Substitutions in a minibinder designed against a MerR family regulator

The target was a DNA-binding transcriptional regulator of the MerR family from Bacillales.

Target sequence: MYTIQQASLLVEIPASSIRYYEKIDLITSIKRNTQNHRIFDDQDIELLKLIKCFRNLGMSIEDIRENISTLNLEQEEINTQAILVQHKEKLEEQIEVLNSYIHEIDGKIVTKIADYL

Starting minibinder sequence: HSESEEEKEARKKAKIAELAAKIVAIDKELEVVGKELVAVIKSGGPGAEEKAAELEKELYQLQDEFSSVLDQADPEEVTEEEVLKEAMRLLQ

Modelled complex:
């Protein structure tokens, strides 16, 4: 069992971010002790680690929330793989768009089309 | 009261930024104190028990301060969710 501070240090997520995740129901069913302090179990810690992993890969909170709402913990490895493949595809699409912007900018530099630049 | 919608939004944004900055400062202090506590426990040197107890008290005081800042978020139009969201953005 972990306090919010112990959880925060263990998973390297700021306490305010953990509170935010609870406020928006990204994490749920967090227990409280008799003094009304949040108590995290090992399953809660594993979920926080998963959330951090997805955030570090550039997933939005909204995307993580949608994917976690369908996550089954006994089968999370299967769902996690599909989530990562889908996110990889989104990142590849973003790279293509950014490359097209770079090509457009190169063209404008060569032709000097924008006098107001 | 004749405040424009633009003036209301600017005041709300300023209040969110103010409270979020306080939350960010507390988060950073919690991290520093928490890491120091772990180091003291791990080292186990002379006076480690007394130092650890002092650091644990400081962590609880920072948590109380954190909650106190969030209580300021409720004057009609600023929510805890908005403050925490902004704090998270600033910490990234």

All structures and binding outcomes described here were predicted by computation rather than measured.

The first candidate, K85I, was predicted to weaken binding relative to the starting design. Lys85, in the binder's third helix, had rested against target Tyr20, and with isoleucine there the complex could not be modelled reliably. A short, branched side chain may be a poor replacement for the flexible lysine stem alongside an aromatic ring.

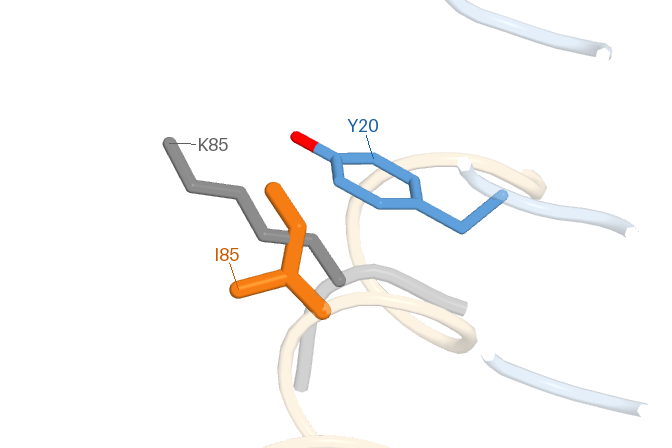
K85I beside target Tyr20, with the old side chain in gray, the new one in orange and target residues in blue, as in all close-ups. Dashes in these pictures mark polar contacts in a single prediction; some don't hold up in repeat predictions, and the text doesn't count them.

G34Q left predicted binding essentially unchanged. Gly34, in the first helix, had only grazed target Leu9, whereas glutamine packed against both Gln5 and Leu9. The added contact brought no evident benefit, and glycine was retained.

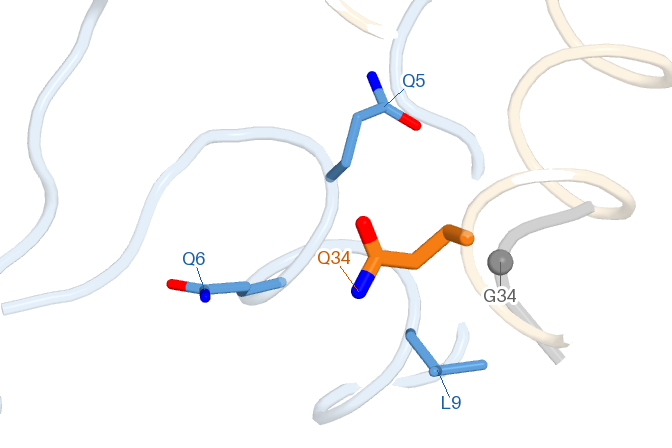
G34Q with target Gln5, Gln6 and Leu9.

L70Y was predicted to impair binding. Leu70, in the second helix, had lain just within reach of target Arg19, but tyrosine made no persistent contact with the target. The loss of so faint a contact does not by itself explain the result.

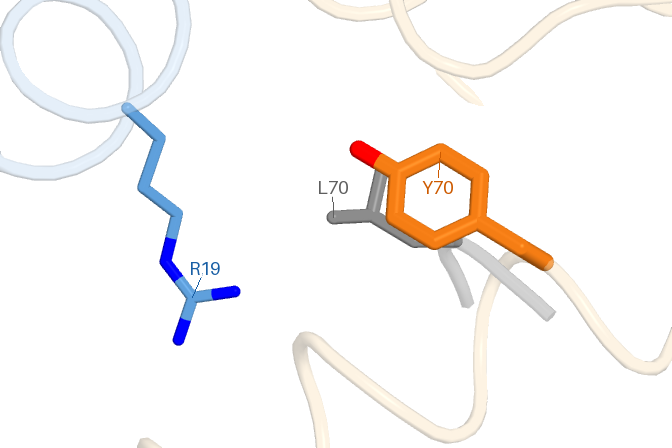
L70Y near target Arg19.

For L84N, the prediction was a large weakening of binding. Leu84, in the third helix, had packed against target Ser16, Arg19 and Tyr20, and the asparagine candidate had no dependable binding pose. A smaller, polar amide probably could not replace leucine's hydrophobic contact with the tyrosine ring and the arginine stem.

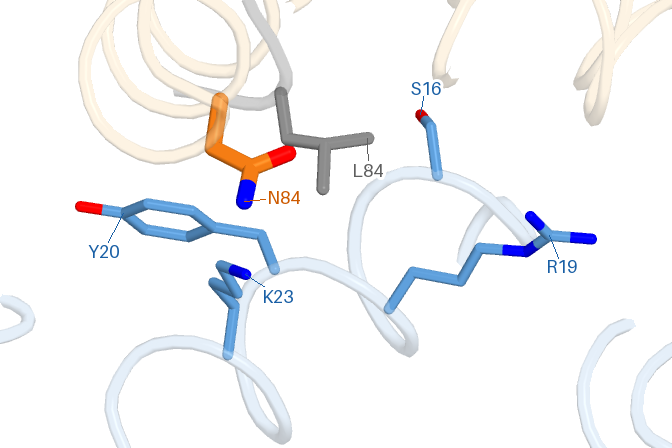
L84N overlaid on the earlier pose, with target Ser16, Arg19, Tyr20 and Lys23.

L84Y was predicted to impair binding severely. With tyrosine in place of the same leucine, the binder's position on the target became uncertain. The space bounded by target Ser16, Arg19 and Tyr20 may be too confined for a rigid aromatic ring.

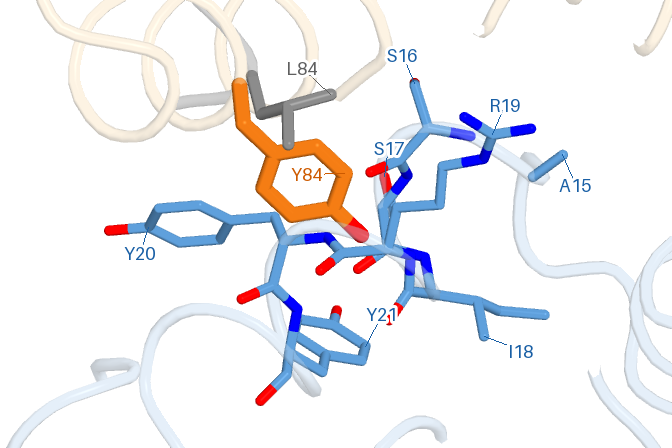
L84Y overlaid on the earlier pose, with target residues Ala15 through Tyr21.

E81I was expected to weaken binding greatly. Glu81, in the third helix, had lain against target Tyr20 and Ile24, and the isoleucine candidate gave no credible complex. Although those neighbors offer nonpolar surface, the glutamate's flexibility or its charge, near target Lys23, may have mattered more than added hydrophobicity.

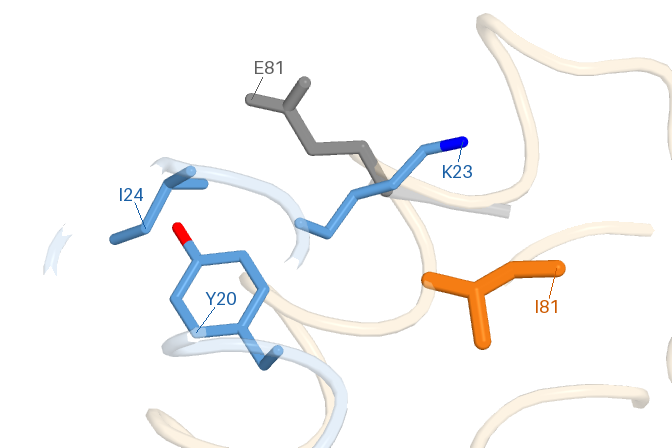
E81I overlaid on the earlier pose, with target Tyr20, Lys23 and Ile24.

Q63K was predicted to impair binding sharply. Gln63, in the second helix, had packed against target Gln5 and formed a hydrogen bond with Arg19. Lysine yielded no well-defined pose, plausibly because it replaced a hydrogen-bond acceptor with a positive charge next to the positively charged arginine.

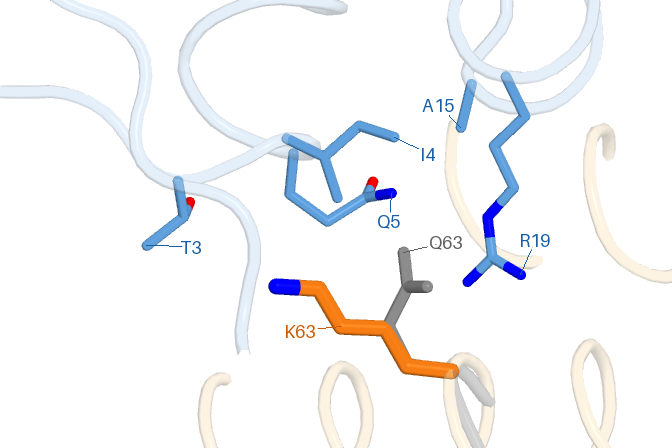
Q63K overlaid on the earlier pose, with target Thr3, Ile4, Gln5, Ala15 and Arg19.

With L84I, binding was predicted to weaken markedly. The arrangement in which leucine met target Ser16, Arg19 and Tyr20 was no longer modelled with confidence. Isoleucine matches leucine in size and hydrophobicity but branches closer to the backbone, suggesting that shape mattered at this site.

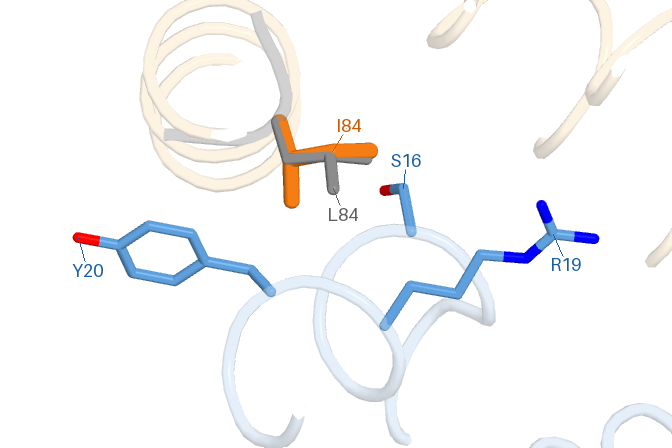
L84I overlaid on the earlier pose, with target Ser16, Arg19 and Tyr20.

L59Y was predicted to cause a large impairment of binding. Leu59, in the second helix, had only brushed target Gln5, yet the tyrosine candidate could not be placed reliably. The original contact explains little, although the larger ring might have crowded the interface or the binder's own helices.

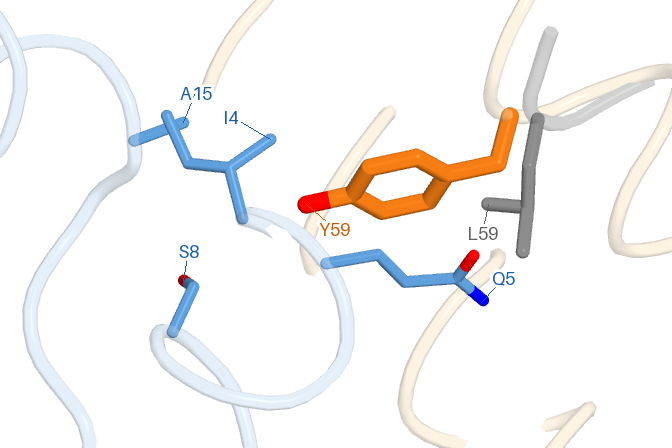
L59Y with target Ile4, Gln5, Ser8 and Ala15.

E81Y was predicted to weaken binding substantially. Replacing the glutamate that lay against target Tyr20 and Ile24 with an aromatic residue left the binding mode unresolved. Like isoleucine, tyrosine removed the negative charge and imposed a bulkier shape, and either change could have contributed.

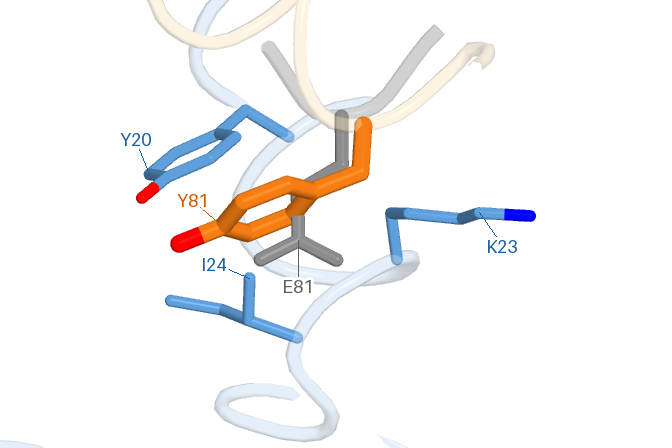
E81Y with target Tyr20, Lys23 and Ile24.

L84M was expected to impair binding heavily. Methionine is often a conservative replacement for leucine, but no trustworthy pose emerged. Its unbranched chain presumably did not reproduce leucine's fit against target Ser16, Arg19 and Tyr20.

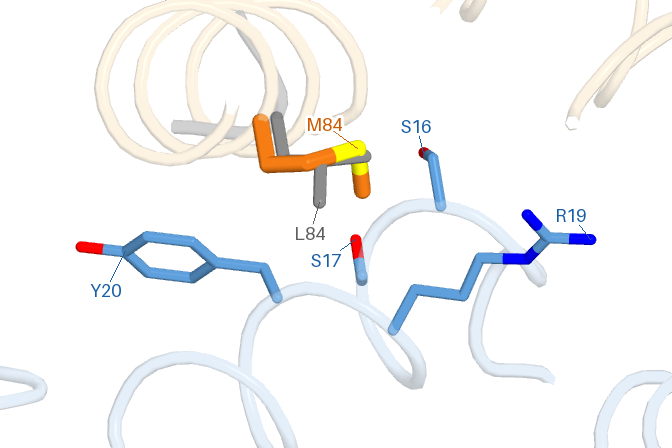
L84M overlaid on the earlier pose, with target Ser16, Ser17, Arg19 and Tyr20.

L84A was predicted to weaken binding considerably. Alanine removed most of the side chain that had met target Ser16, Arg19 and Tyr20, probably leaving a gap, and the modelled complex was unreliable. Taken together, the substitutions here pointed to a need for both leucine's volume and its branching pattern.

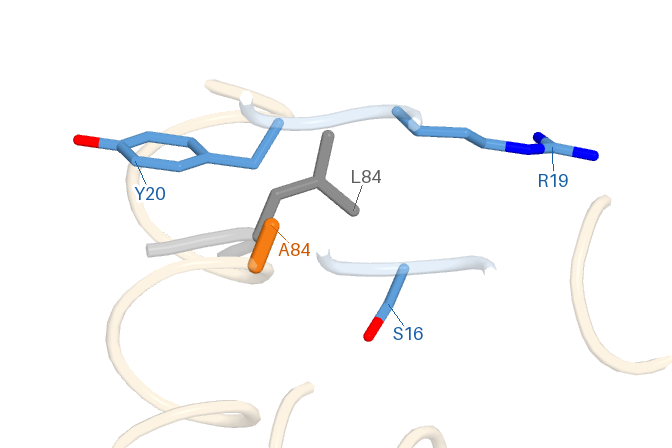
L84A overlaid on the earlier pose, with target Ser16, Arg19 and Tyr20.

For D27M, a severe impairment of binding was predicted. Asp27, in the first helix, had packed against target Ser16 and hydrogen-bonded to both its side chain and its backbone. Methionine cannot reproduce these carboxylate interactions, which likely explains why the candidate lacked a convincing pose.

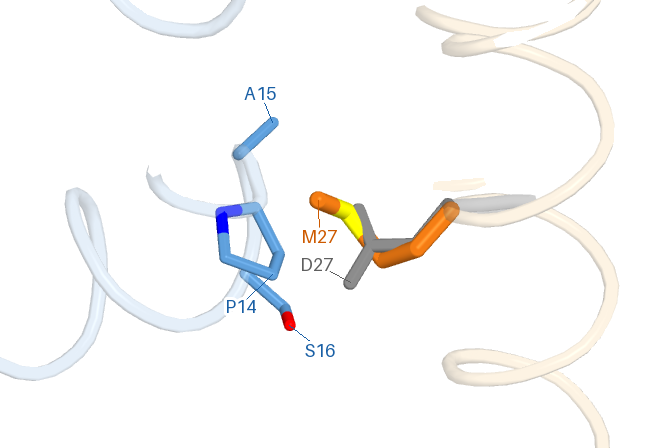
D27M overlaid on the earlier pose, with target Pro14, Ala15 and Ser16.

Q63D was predicted to strengthen binding. Where glutamine had packed against target Gln5 and hydrogen-bonded to Arg19, aspartate engaged Arg19 through a salt bridge and a backbone hydrogen bond. Elsewhere, binder Asp64 gained a hydrogen bond to target His37, while binder Leu30 no longer packed against Gln5. Together with the lysine result, this suggested that charge complementarity with Arg19 was important. This candidate replaced the starting design as the running best.

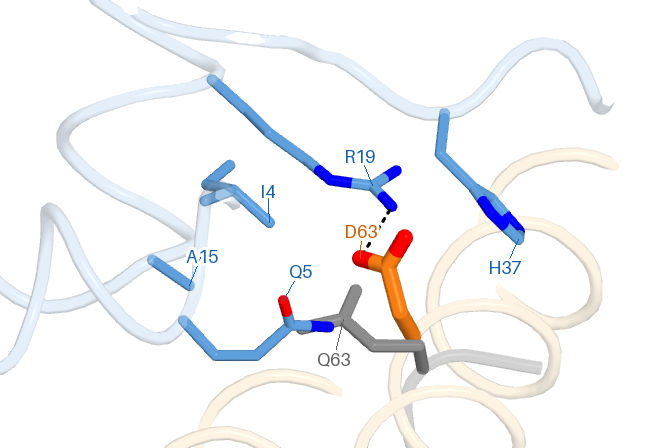
Q63D with target Ile4, Gln5, Ala15, Arg19 and His37.

E81L, made on the Q63D background, was predicted to weaken binding. In the running best, Glu81 packed against target Tyr20, Lys23 and Ile24; leucine kept the contacts with Tyr20 and Lys23 but lost Ile24. Every replacement tried here removed a negative charge near Lys23, a possible common cause, although Glu81 was not modelled as forming a salt bridge. Glutamate was retained.

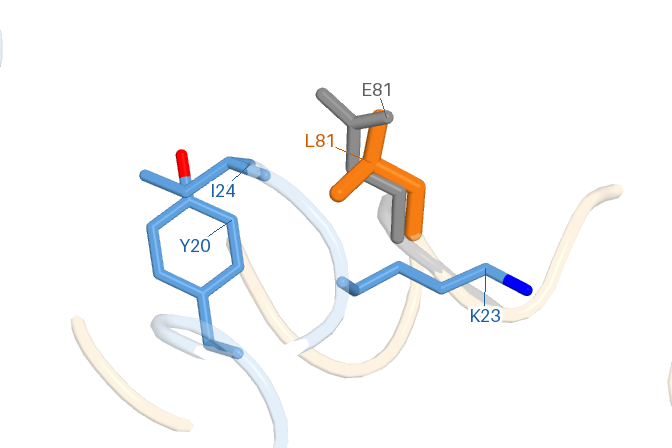
E81L with target Tyr20, Lys23 and Ile24.

M88F was predicted to improve binding. Met88, in the third helix, had contacted target Ser17, Tyr20 and Ile61, and phenylalanine preserved these contacts while also reaching Tyr21 and Arg55. Binder Gln92 gained a hydrogen bond to Arg55, although binder Glu81 lost its packing against Tyr20 and Leu84 its packing against Ser16. The broad ring probably filled this largely aromatic and hydrophobic patch better than methionine. The running best now carried Q63D+M88F.

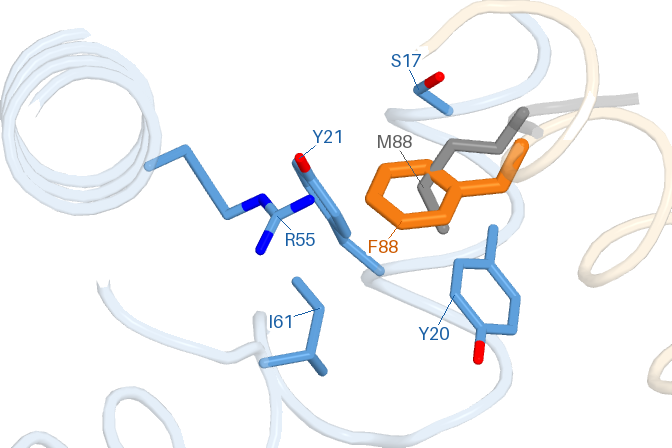
M88F with target Ser17, Tyr20, Tyr21, Arg55 and Ile61.

E7A made no appreciable difference to predicted binding. Neither glutamate nor alanine at this position, early in the first helix, made sustained contact with the target, consistent with a site outside the interface. The substitution was not carried forward.

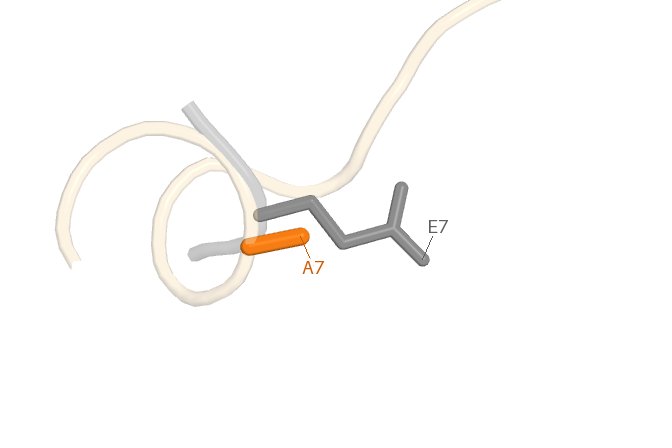
E7A, with no target residue close enough to be drawn.

With L30M, predicted binding stayed about level with the running best. Leu30, in the first helix, had made only glancing contact with target Gln5 and Ala15, whereas methionine packed against both. As at position 34, closer contact around Gln5 gave no clear advantage, and leucine was kept.

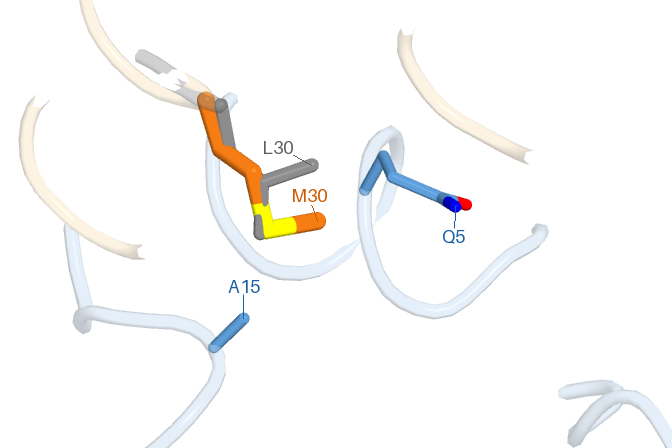
L30M with target Gln5 and Ala15.

F66M was predicted to strengthen binding. Phe66, in the second helix, had packed against target Ala15, Ser16 and Arg19, and methionine retained only Ser16 and Arg19. However, binder Leu70 now packed against Arg19, and binder Leu84 regained its contact with Ser16. The slimmer, more flexible side chain may have allowed its neighbors to settle closer to the target. This substitution was carried forward.

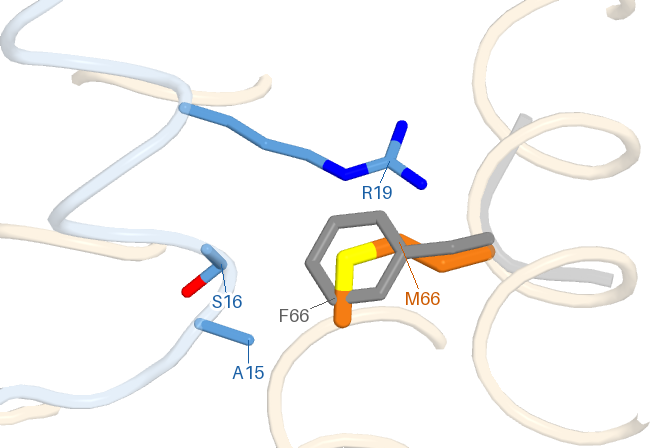
F66M with target Ala15, Ser16 and Arg19.

The best design overall was Q63D+M88F+F66M. It was predicted to bind far more strongly than the starting design, and its interface was modelled with confidence.

Final minibinder sequence: HSESEEEKEARKKAKIAELAAKIVAIDKELEVVGKELVAVIKSGGPGAEEKAAELEKELYQLDDEMSSVLDQADPEEVTEEEVLKEAFRLLQ

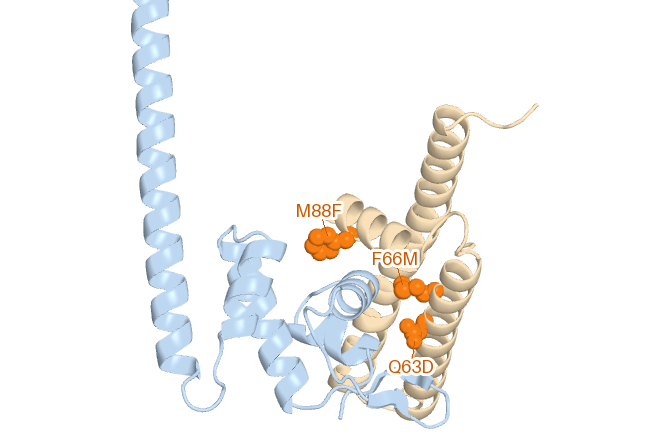
The final complex, with the target in pale blue, the binder in pale orange and the side chains that differ from the start as orange spheres.

Overall, the predictions favored a binder that combined specific polar contacts with closely fitted packing around the target helix bearing Ser16, Arg19 and Tyr20. Aspartate was preferred at binder position 27, hydrogen-bonding to target Ser16 and the Ala15 backbone, and at position 63, pairing with Arg19. Among the nonpolar sites, position 84 called for leucine, position 88 for an aromatic ring against target Tyr20, Tyr21 and Ile61, and position 66 for flexible methionine rather than phenylalanine. The long, charged side chains of binder Glu81 and Lys85 were best retained. Further modelled contacts, not tested by substitution, joined binder Tyr60 and Asp64 to target His37, Ser67 to Arg19, Glu80 to Lys23, Leu91 to Pro14 and Gln92 to Arg55.

The predictions disfavored a positive charge at position 63, loss of the carboxylate at 27, every tested replacement of Leu84, hydrophobic substitutions at 81 and 85, and tyrosine at 59 or 70. Extra packing from binder positions 30 and 34 around target Gln5 offered no clear predicted gain.